Side-chain replacements in a nanobody modelled against the immunity protein CdiI

The target is the ribonuclease toxin immunity protein CdiI of Roseateles chitosanitabidus, or possibly one domain of it: MQIFPNVDSRVDEDWIVKEFFNYISEEDFVGCLSSIVNRDGCVLDEEYCLFPDLSPDGDFVGVKVGTFGNERIYSEAEFLVFLRAACGRYSEKHPEATVVISGLLSSMPWDASPGGLRSSCEF

The starting binder is a nanobody of 115 residues, numbered sequentially along the chain: EVQLVESGGGLVQTGDSLRLSCAASGSNVGDNSVAWFRQAPGKQRELVARVTRQDGLIYADFAKVRFTISRDTAKQTVYLQMSSLRPEDTAVYYCAVTVDYVQYWGQGTQVTVSS

The two are predicted to dock like this:
């Protein structure tokens, strides 16, 4: 069972990011998550997640996600919703990864809160 | 050794339905991305629909209302259900499977929609 079931591009405007997370959950979830939280991006086969500072185009704001020649740019806040949901659902299916995933999420340098300039020490 | 054979094409009228079938051998359609493409005379080949290894369904904009892709792993067959056909759907329809980054194609089946 996929971590985001019933992905269908006809009825789900968020199908691209869901397909991306479904793919990496079967290939290398923790490795790809590590690259994403550090804003290095992740490219596996026909799937990718890119940030502006590493993209050849470099002229977008947010997170560019693609699959099979289709792409969409998500705001960081929208992307974080899907990232946290994916992590929760993956951890539920793979409880042995829970500590590593929690560590990666807590170390994440970016913050979607209004105002945006909070210290990482505010836990 | 991967072989794909399409069937179910033909001449139909505007508004009709057709189901295309693609019989696969030499690969497992459940373990690989499978897709339907079409090519009209004088046009580039274009994606119609794809089912990913993760069972994700991807449709081109022209297909998302009227066409449905599915696969039957027990029969090793991929289907394209087409409804409300229009003359602009006239094309050769191709089944494709991607195995280890190599894309294999069938011979195609002609669909002709008369007005």
């Amino acid at each position: 069972m996929q971590i985001f079931p019933n992905v269908d591009s006809r009825v789900d405007e968020d199908w691209i990011v869901k397909e991306f997370f479904n793919y990496i959950s079967e290939e290398d979830f923790v490795g790809c998550l590590s690259s994403i939280v550090n804003r290095d991006g992740c490219v596996l086969d026909e799937e990718y997640c890119l940030f502006p500072d590493l993209s050849p185009d470099g002229d977008f704001v947010g997170v560019k996600v693609g699959t099979f020649g289709n792409e969409r740019i998500y705001s960081e806040a929208e992307f974080l919703v899907f990232l946290r949901a994916a992590c929760g659902r993956y951890s539920e299916k793979h409880p042995e990864a829970t500590v590593v995933i929690s560590g990666l999420l807590s170390s994440m340098p970016w913050d979607a809160s209004p105002g945006g300039l909070r210290s990482s020490c505010e836990f | 050794e991967v072989q794909l054979v399409e069937s179910g094409g033909g001449l139909v009228q505007t508004g009709d339905s057709l189901r295309l079938s693609c019989a696969a051998s030499g690969s497992n359609v459940g373990d690989n991305s499978v897709a339907w493409f079409r090519q009209a005379p004088g046009k580039q080949r274009e994606l119609v629909a794809r089912v990913t290894r993760q069972d994700g369904l991807i449709y081109a904009d022209f297909a998302k209302v009227r066409f449905t892709i599915s696969r039957d792993t027990a029969k090793q067959t991929v289907y394209l259900q087409m409804s409300s056909l229009r003359p602009e759907d006239t094309a050769v329809y191709y089944c494709a499977v991607t195995v280890d980054y190599v894309q294999y194609w069938g011979q195609g089946t002609q669909v002709t929609v008369s007005s």

The site on the target spans helical residues (Trp15, Glu19, Asn22, Tyr23, Glu26 and Glu27), the strand residue Asn70 and several loop residues (Gln2, Val7 to Arg10, Asp45, Glu46 and Phe68). The nanobody meets it mainly through CDR2, with help from CDR1, CDR3 and the framework. Every structure, and every gain or loss described here, is calculated rather than measured. Each trial modifies the parent sequence, meaning the best design so far, and is compared with it.

In trial 1, p.Ser33Phe/p.Leu57Tyr makes predicted affinity fall sharply. In the parent, Ser33 of CDR1 rests against target Phe68, while Leu57 of CDR2 lies on target Asp8 and hydrogen-bonds through its backbone to Val7 and Ser9. Aromatic rings may crowd either spot, but the variant has no reliable binding pose to examine.

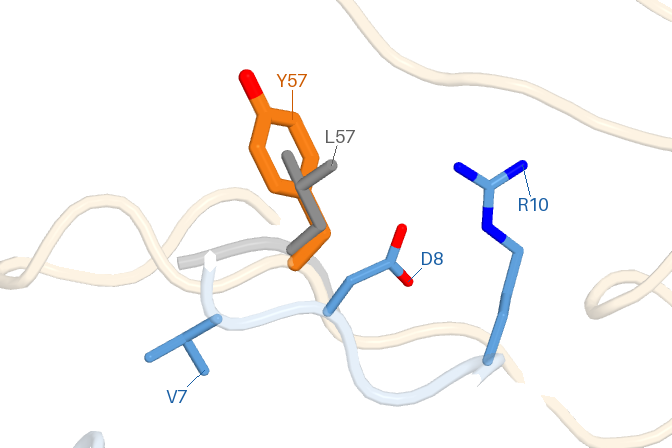
The p.Leu57Tyr replacement, laid onto the parent pose near target Val7, Asp8 and Arg10, with the old side chain gray, the new one orange and target residues blue. These views use one predicted model apiece and draw its polar contacts as dashes; the text counts only contacts that most of the models share.

Trial 2, p.Ser33Asp/p.Arg50Glu, comes out far behind in the prediction. Ser33 and the CDR2 residue Arg50 both touch target Phe68 in the parent. Carboxylates are poor partners for an aromatic face and add negative charge opposite an acidic site, which could explain why no dependable complex emerges.

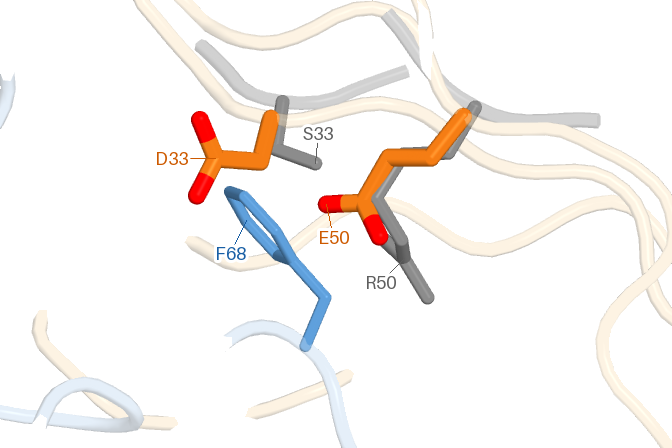
The p.Ser33Asp/p.Arg50Glu replacements near target Phe68.

Trial 3 introduces p.Tyr59Ile alone and is predicted to weaken binding greatly. Tyr59 of CDR2 lies against target Arg10 and makes a backbone hydrogen bond to Ser9. Isoleucine keeps the backbone groups but lacks a flat ring to set against arginine. The variant's pose is uncertain, so the importance of the ring is an inference.

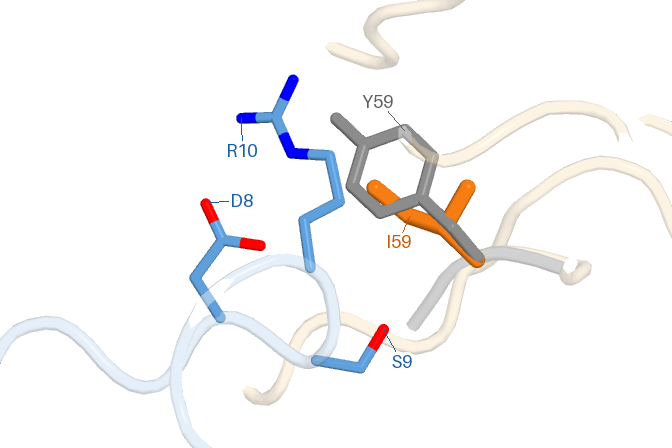
The p.Tyr59Ile replacement, laid onto the parent pose near target Asp8, Ser9 and Arg10.

With p.Ile58Val/p.Asp100Arg in trial 4, predicted affinity rises. Asp100 of CDR3 has no stable contact, whereas Arg100 forms salt bridges with target Glu27 and Asp45. In CDR2, the shorter Val58 keeps isoleucine's contact with target Trp15 but no longer reaches Phe68. Binder Thr98 now meets Phe68 and binder Thr52 leaves it, while the hydrogen bond from framework Thr68 to target Arg10 and one from Leu57 to target Ser9 disappear. The charge reversal is a plausible source of the gain, although this trial cannot separate the replacements. Both enter the parent sequence.

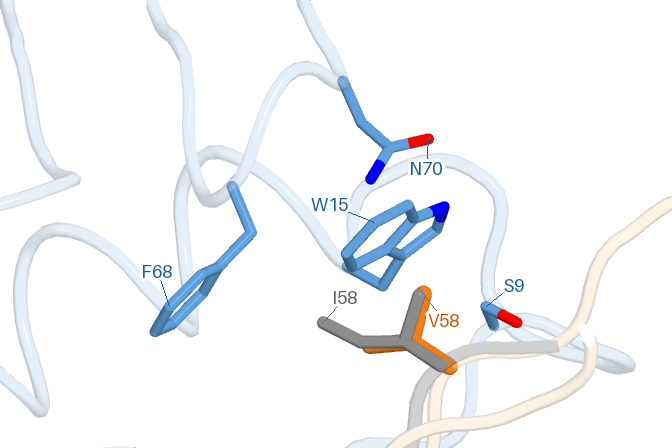
The p.Ile58Val replacement near target Ser9, Trp15, Phe68 and Asn70.

In trial 5, p.Gly56Pro leaves the design well behind its parent in the prediction. Gly56 of CDR2 only grazes target Val7 and Glu19, but it adjoins the backbone pairing made by Leu57. Proline restricts the main chain and removes its amide hydrogen, so it may distort this segment. No trustworthy pose is found.

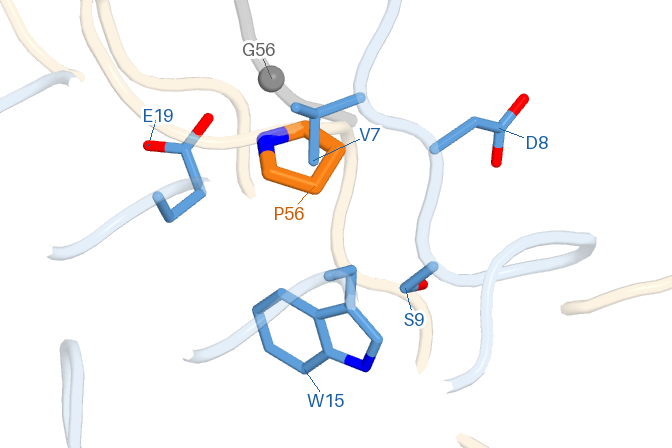
The p.Gly56Pro replacement, laid onto the parent pose near target Val7, Asp8, Ser9, Trp15 and Glu19.

Trial 6 combines p.Arg50Asn/p.Arg53Lys, and predicted affinity drops steeply. Arg53 of CDR2 lies on target Tyr23 and forms a salt bridge with Glu27. Lysine keeps the charge without the flat guanidinium group, while asparagine at 50 offers less reach toward target Phe68. Either change could account for the loss of a well-defined complex.

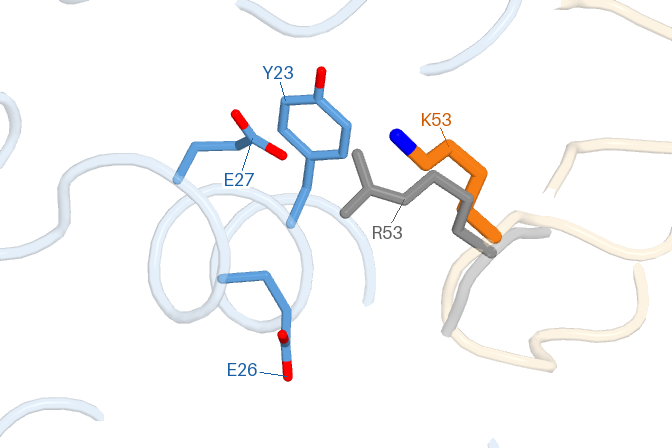
The p.Arg53Lys replacement near target Tyr23, Glu26 and Glu27.

The single replacement p.Leu57Thr, in trial 7, is predicted to weaken binding severely. Threonine could in principle retain the main-chain hydrogen bonds to target Val7 and Ser9, yet the model cannot place the variant with confidence. This suggests that the leucine side chain matters too, perhaps by covering target Asp8 better than a short, polar one can.

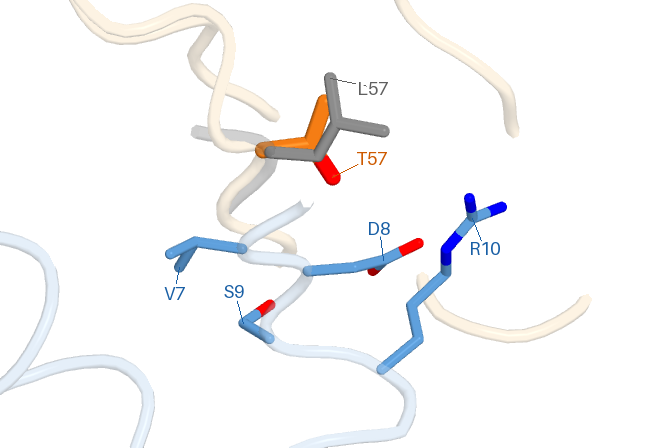
The p.Leu57Thr replacement, laid onto the parent pose near target Val7, Asp8, Ser9 and Arg10.

Trial 8, p.Leu57Gly/p.Tyr101Gly, also trails by a wide margin in the prediction and has no settled pose. Tyr101 of CDR3, hydrogen-bonded to target Asp45 in the starting design, only brushes Asp45 and Glu46 in the current parent. Losing leucine's contact with target Asp8 is a likely cause, given trial 7, though either glycine may also loosen its loop.

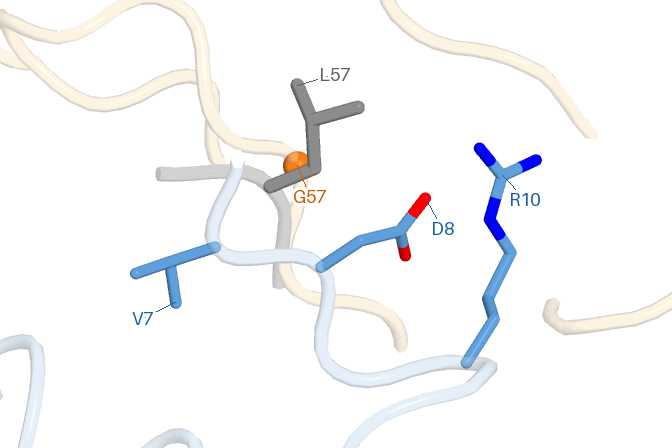
The p.Leu57Gly replacement, laid onto the parent pose near target Val7, Asp8 and Arg10.

For p.Tyr59Gln in trial 9, the fall in predicted affinity is large. Glutamine can hydrogen-bond, but it offers target Arg10 no aromatic surface, and the binding mode becomes unclear. Since both a polar and an aliphatic substitute fare poorly, the ring of Tyr59 seems the relevant feature.

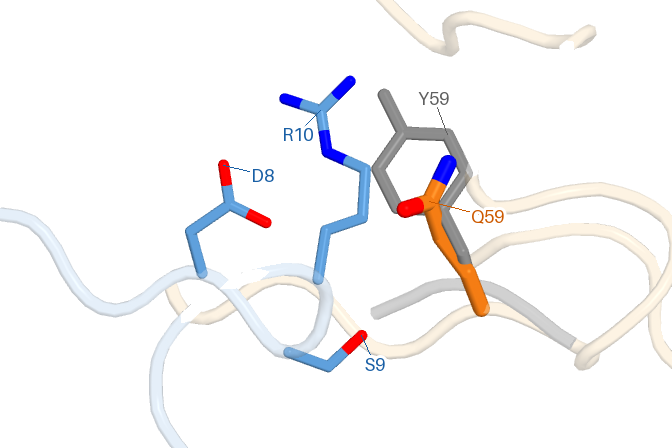
The p.Tyr59Gln replacement, laid onto the parent pose near target Asp8, Ser9 and Arg10.

In trial 10, p.Arg50Tyr/p.Val58Ala is predicted to weaken binding considerably. An uncharged ring takes the place of the arginine beside target Phe68, and alanine trims the side chain that touches target Trp15. Both aromatic contacts may suffer, but without a credible pose their contributions remain unresolved.

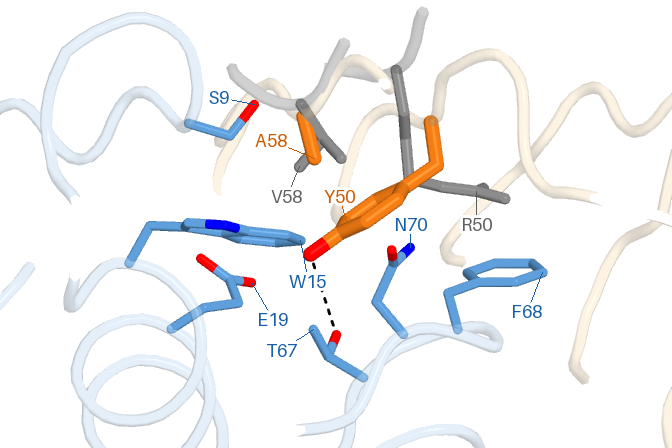
The p.Arg50Tyr/p.Val58Ala replacements near target Ser9, Trp15, Glu19, Thr67, Phe68 and Asn70.

Trial 11 tests p.Ser33Met/p.Arg53Tyr, which comes out far behind in the prediction. Tyrosine cannot reproduce the salt bridge from Arg53 to target Glu27, and methionine needs much more room than serine beside target Phe68. Either may be responsible, and the variant's placement is unreliable.

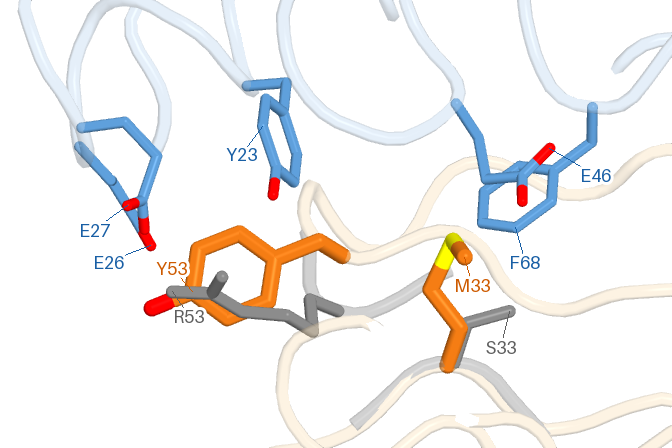
The p.Ser33Met/p.Arg53Tyr replacements, laid onto the parent pose near target Tyr23, Glu26, Glu27, Glu46 and Phe68.

Predicted affinity for trial 12, p.Arg50Val/p.Arg100Thr, falls a long way. Valine shortens the side chain facing target Phe68, and threonine has neither the length nor the charge to bridge target Glu27 and Asp45. No convincing complex is obtained, possibly because the binder gives up positive charge at both positions.

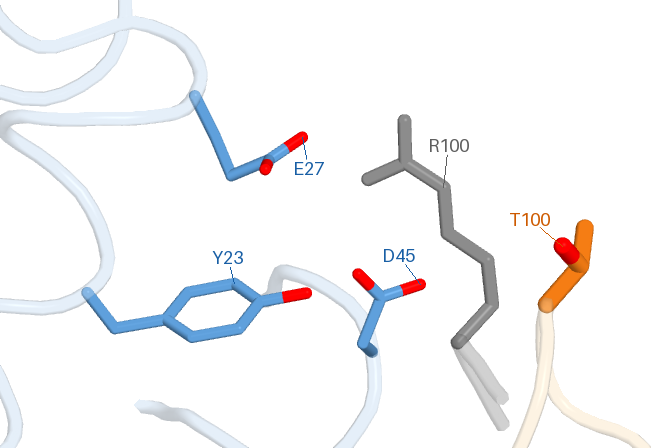
The p.Arg100Thr replacement, laid onto the parent pose near target Tyr23, Glu27 and Asp45.

Trial 13 makes p.Arg100Gly on its own and is predicted to weaken binding drastically. Glycine cannot form the salt bridges to target Glu27 and Asp45, and the pose is no longer secure. With nothing else changed, the parent evidently relies on Arg100, although added loop flexibility could contribute.

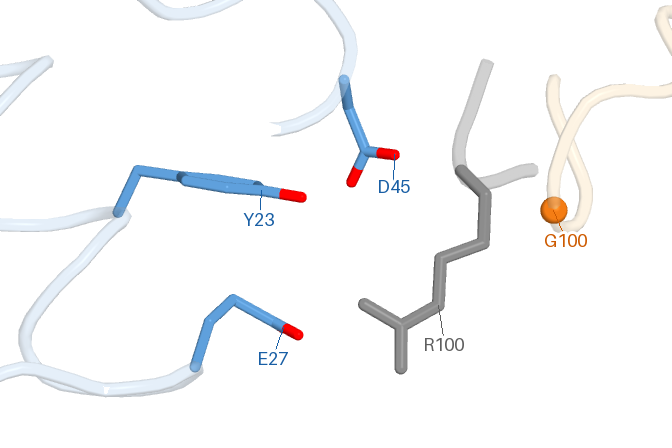
The p.Arg100Gly replacement near target Tyr23, Glu27 and Asp45.

In trial 14, p.Tyr101Arg comes out ahead in the prediction. Where tyrosine only skims target Asp45 and Glu46, arginine lies against Asp45 and hydrogen-bonds to its backbone. Binder Gln54 also gains a backbone hydrogen bond with target Gln2. A long, positive hydrogen-bond donor appears to suit this acidic loop even without a modelled salt bridge. Arg101 is carried into the parent sequence.

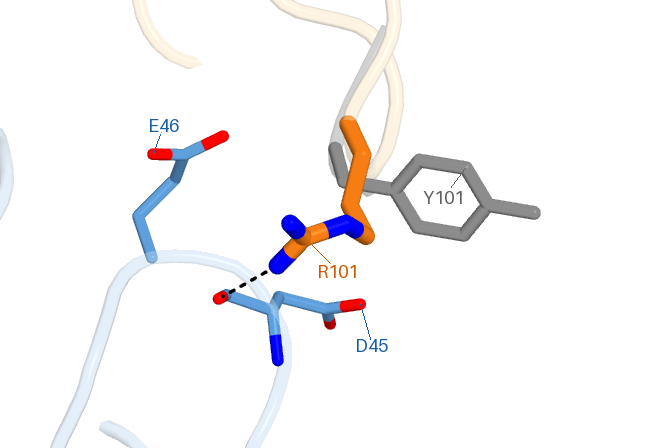
The p.Tyr101Arg replacement near target Asp45 and Glu46.

With p.Gln54Lys/p.Thr98Ser in trial 15, predicted affinity falls heavily. Gln54 of CDR2 touches target Asn22 and Tyr23 and hydrogen-bonds with Gln2 and Glu26, while Thr98 of CDR3 rests on target Phe68. Lysine might be expected to suit the nearby glutamates, but it may fit poorly, or serine may miss the methyl group that threonine offers Phe68. The variant has no firm pose to distinguish these explanations.

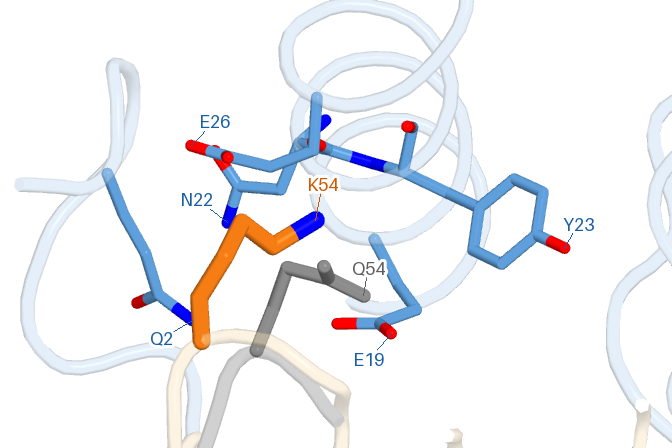
The p.Gln54Lys replacement near target Gln2, Glu19, Asn22, Tyr23 and Glu26.

Trial 16, p.Arg100Ala, is predicted to weaken binding greatly. Ala100 makes no lasting contact, so the bridges to target Glu27 and Asp45 are gone. Arg101 picks up a salt bridge with Asp45, but binder Ser33 and Thr98 both lose target Phe68. The neighbouring arginine thus does not compensate, and Arg100 may help position the wider interface.

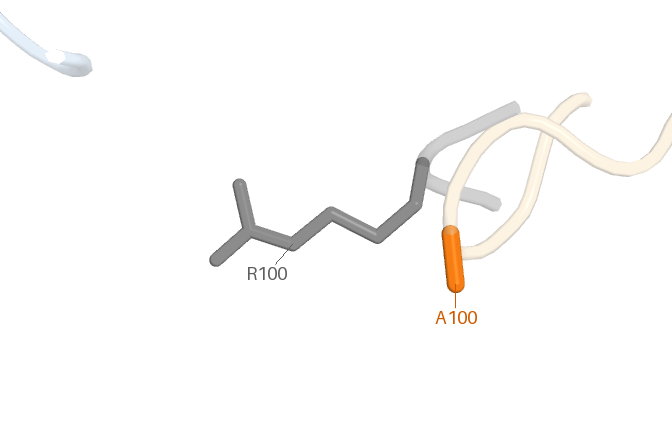
The p.Arg100Ala replacement, with the old binder laid onto the new pose and no target residue close enough to be drawn.

In trial 17, p.Arg50Trp/p.Arg100His lands far behind in the prediction, with no dependable pose. Tryptophan brings a bulky ring beside target Phe68, and histidine, short and mostly neutral, is unlikely to span target Glu27 and Asp45. Losing Arg100 could suffice to explain the result, so little is learned about position 50.

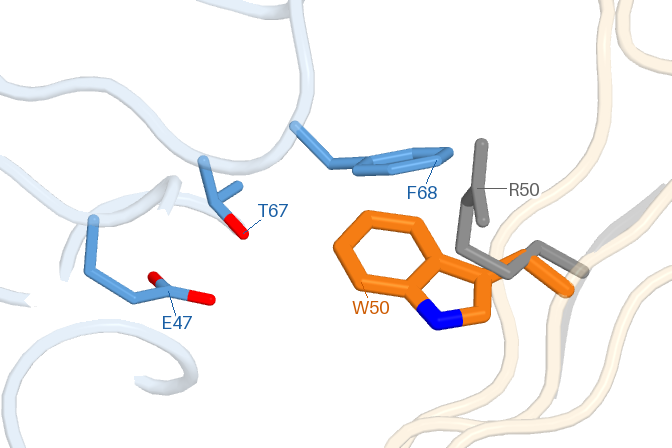
The p.Arg50Trp replacement near target Glu47, Thr67 and Phe68.

Trial 18 introduces p.Gln54Glu/p.Gly56Ala, and predicted affinity rises. Alanine turns glycine's glancing contact with target Val7 and Glu19 into proper packing. Glu54 lies against target Gln2, Glu19, Asn22 and Tyr23, but loses glutamine's hydrogen bonds and brings a like charge close to Glu19. Closer packing may outweigh these costs, though neither replacement is tested alone. Both are retained.

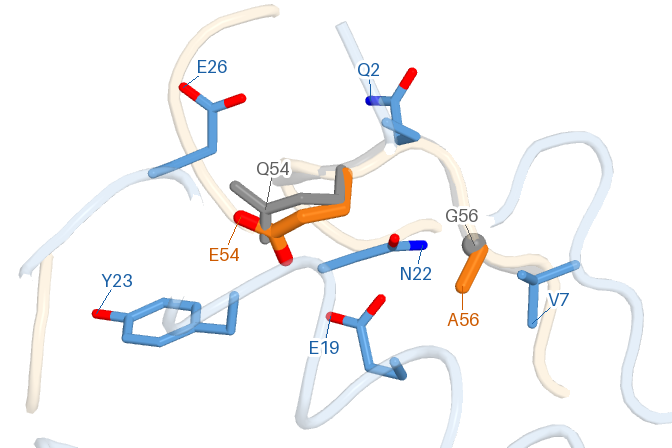
The p.Gln54Glu/p.Gly56Ala replacements near target Gln2, Val7, Glu19, Asn22, Tyr23 and Glu26.

The best design overall carries p.Gln54Glu/p.Gly56Ala/p.Ile58Val/p.Asp100Arg/p.Tyr101Arg. It comes out far ahead of the starting nanobody in the prediction, and its interface is modelled with confidence.

Its sequence is: EVQLVESGGGLVQTGDSLRLSCAASGSNVGDNSVAWFRQAPGKQRELVARVTREDALVYADFAKVRFTISRDTAKQTVYLQMSSLRPEDTAVYYCAVTVRRVQYWGQGTQVTVSS

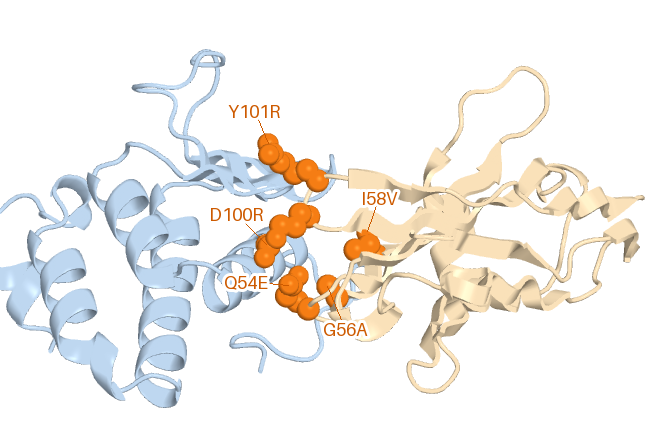
The whole final complex, with the target pale blue, the binder pale orange and the side chains that differ from the start as orange spheres.

Against this target, the predictions favor arginine at binder position 100, bridging target Glu27 and Asp45, and another at 101 beside Asp45. Along the target loop from Val7 to Arg10, they favor backbone pairing with leucine at 57 and the tyrosine ring at 59. The best design also sets a small alanine at 56 against target Val7 and Glu19, and valine at 58 against Trp15. It keeps Thr52 hydrogen-bonded to target Glu19, Arg53 on target Tyr23 and Glu27, framework Lys64 on target Arg10, and Ser33, Arg50 and Thr98 around target Phe68, though none of these is changed in isolation.

The predictions argue against proline at 56, threonine at 57, isoleucine or glutamine at 59, and removing the arginine at 100. More tentatively, they discourage bulky or acidic residues at 33 and 50. Positive charge is not a general remedy for this acidic surface: the variant with lysine at 54 falls far behind in the prediction, while the one with glutamate there, paired with Ala56, comes out ahead.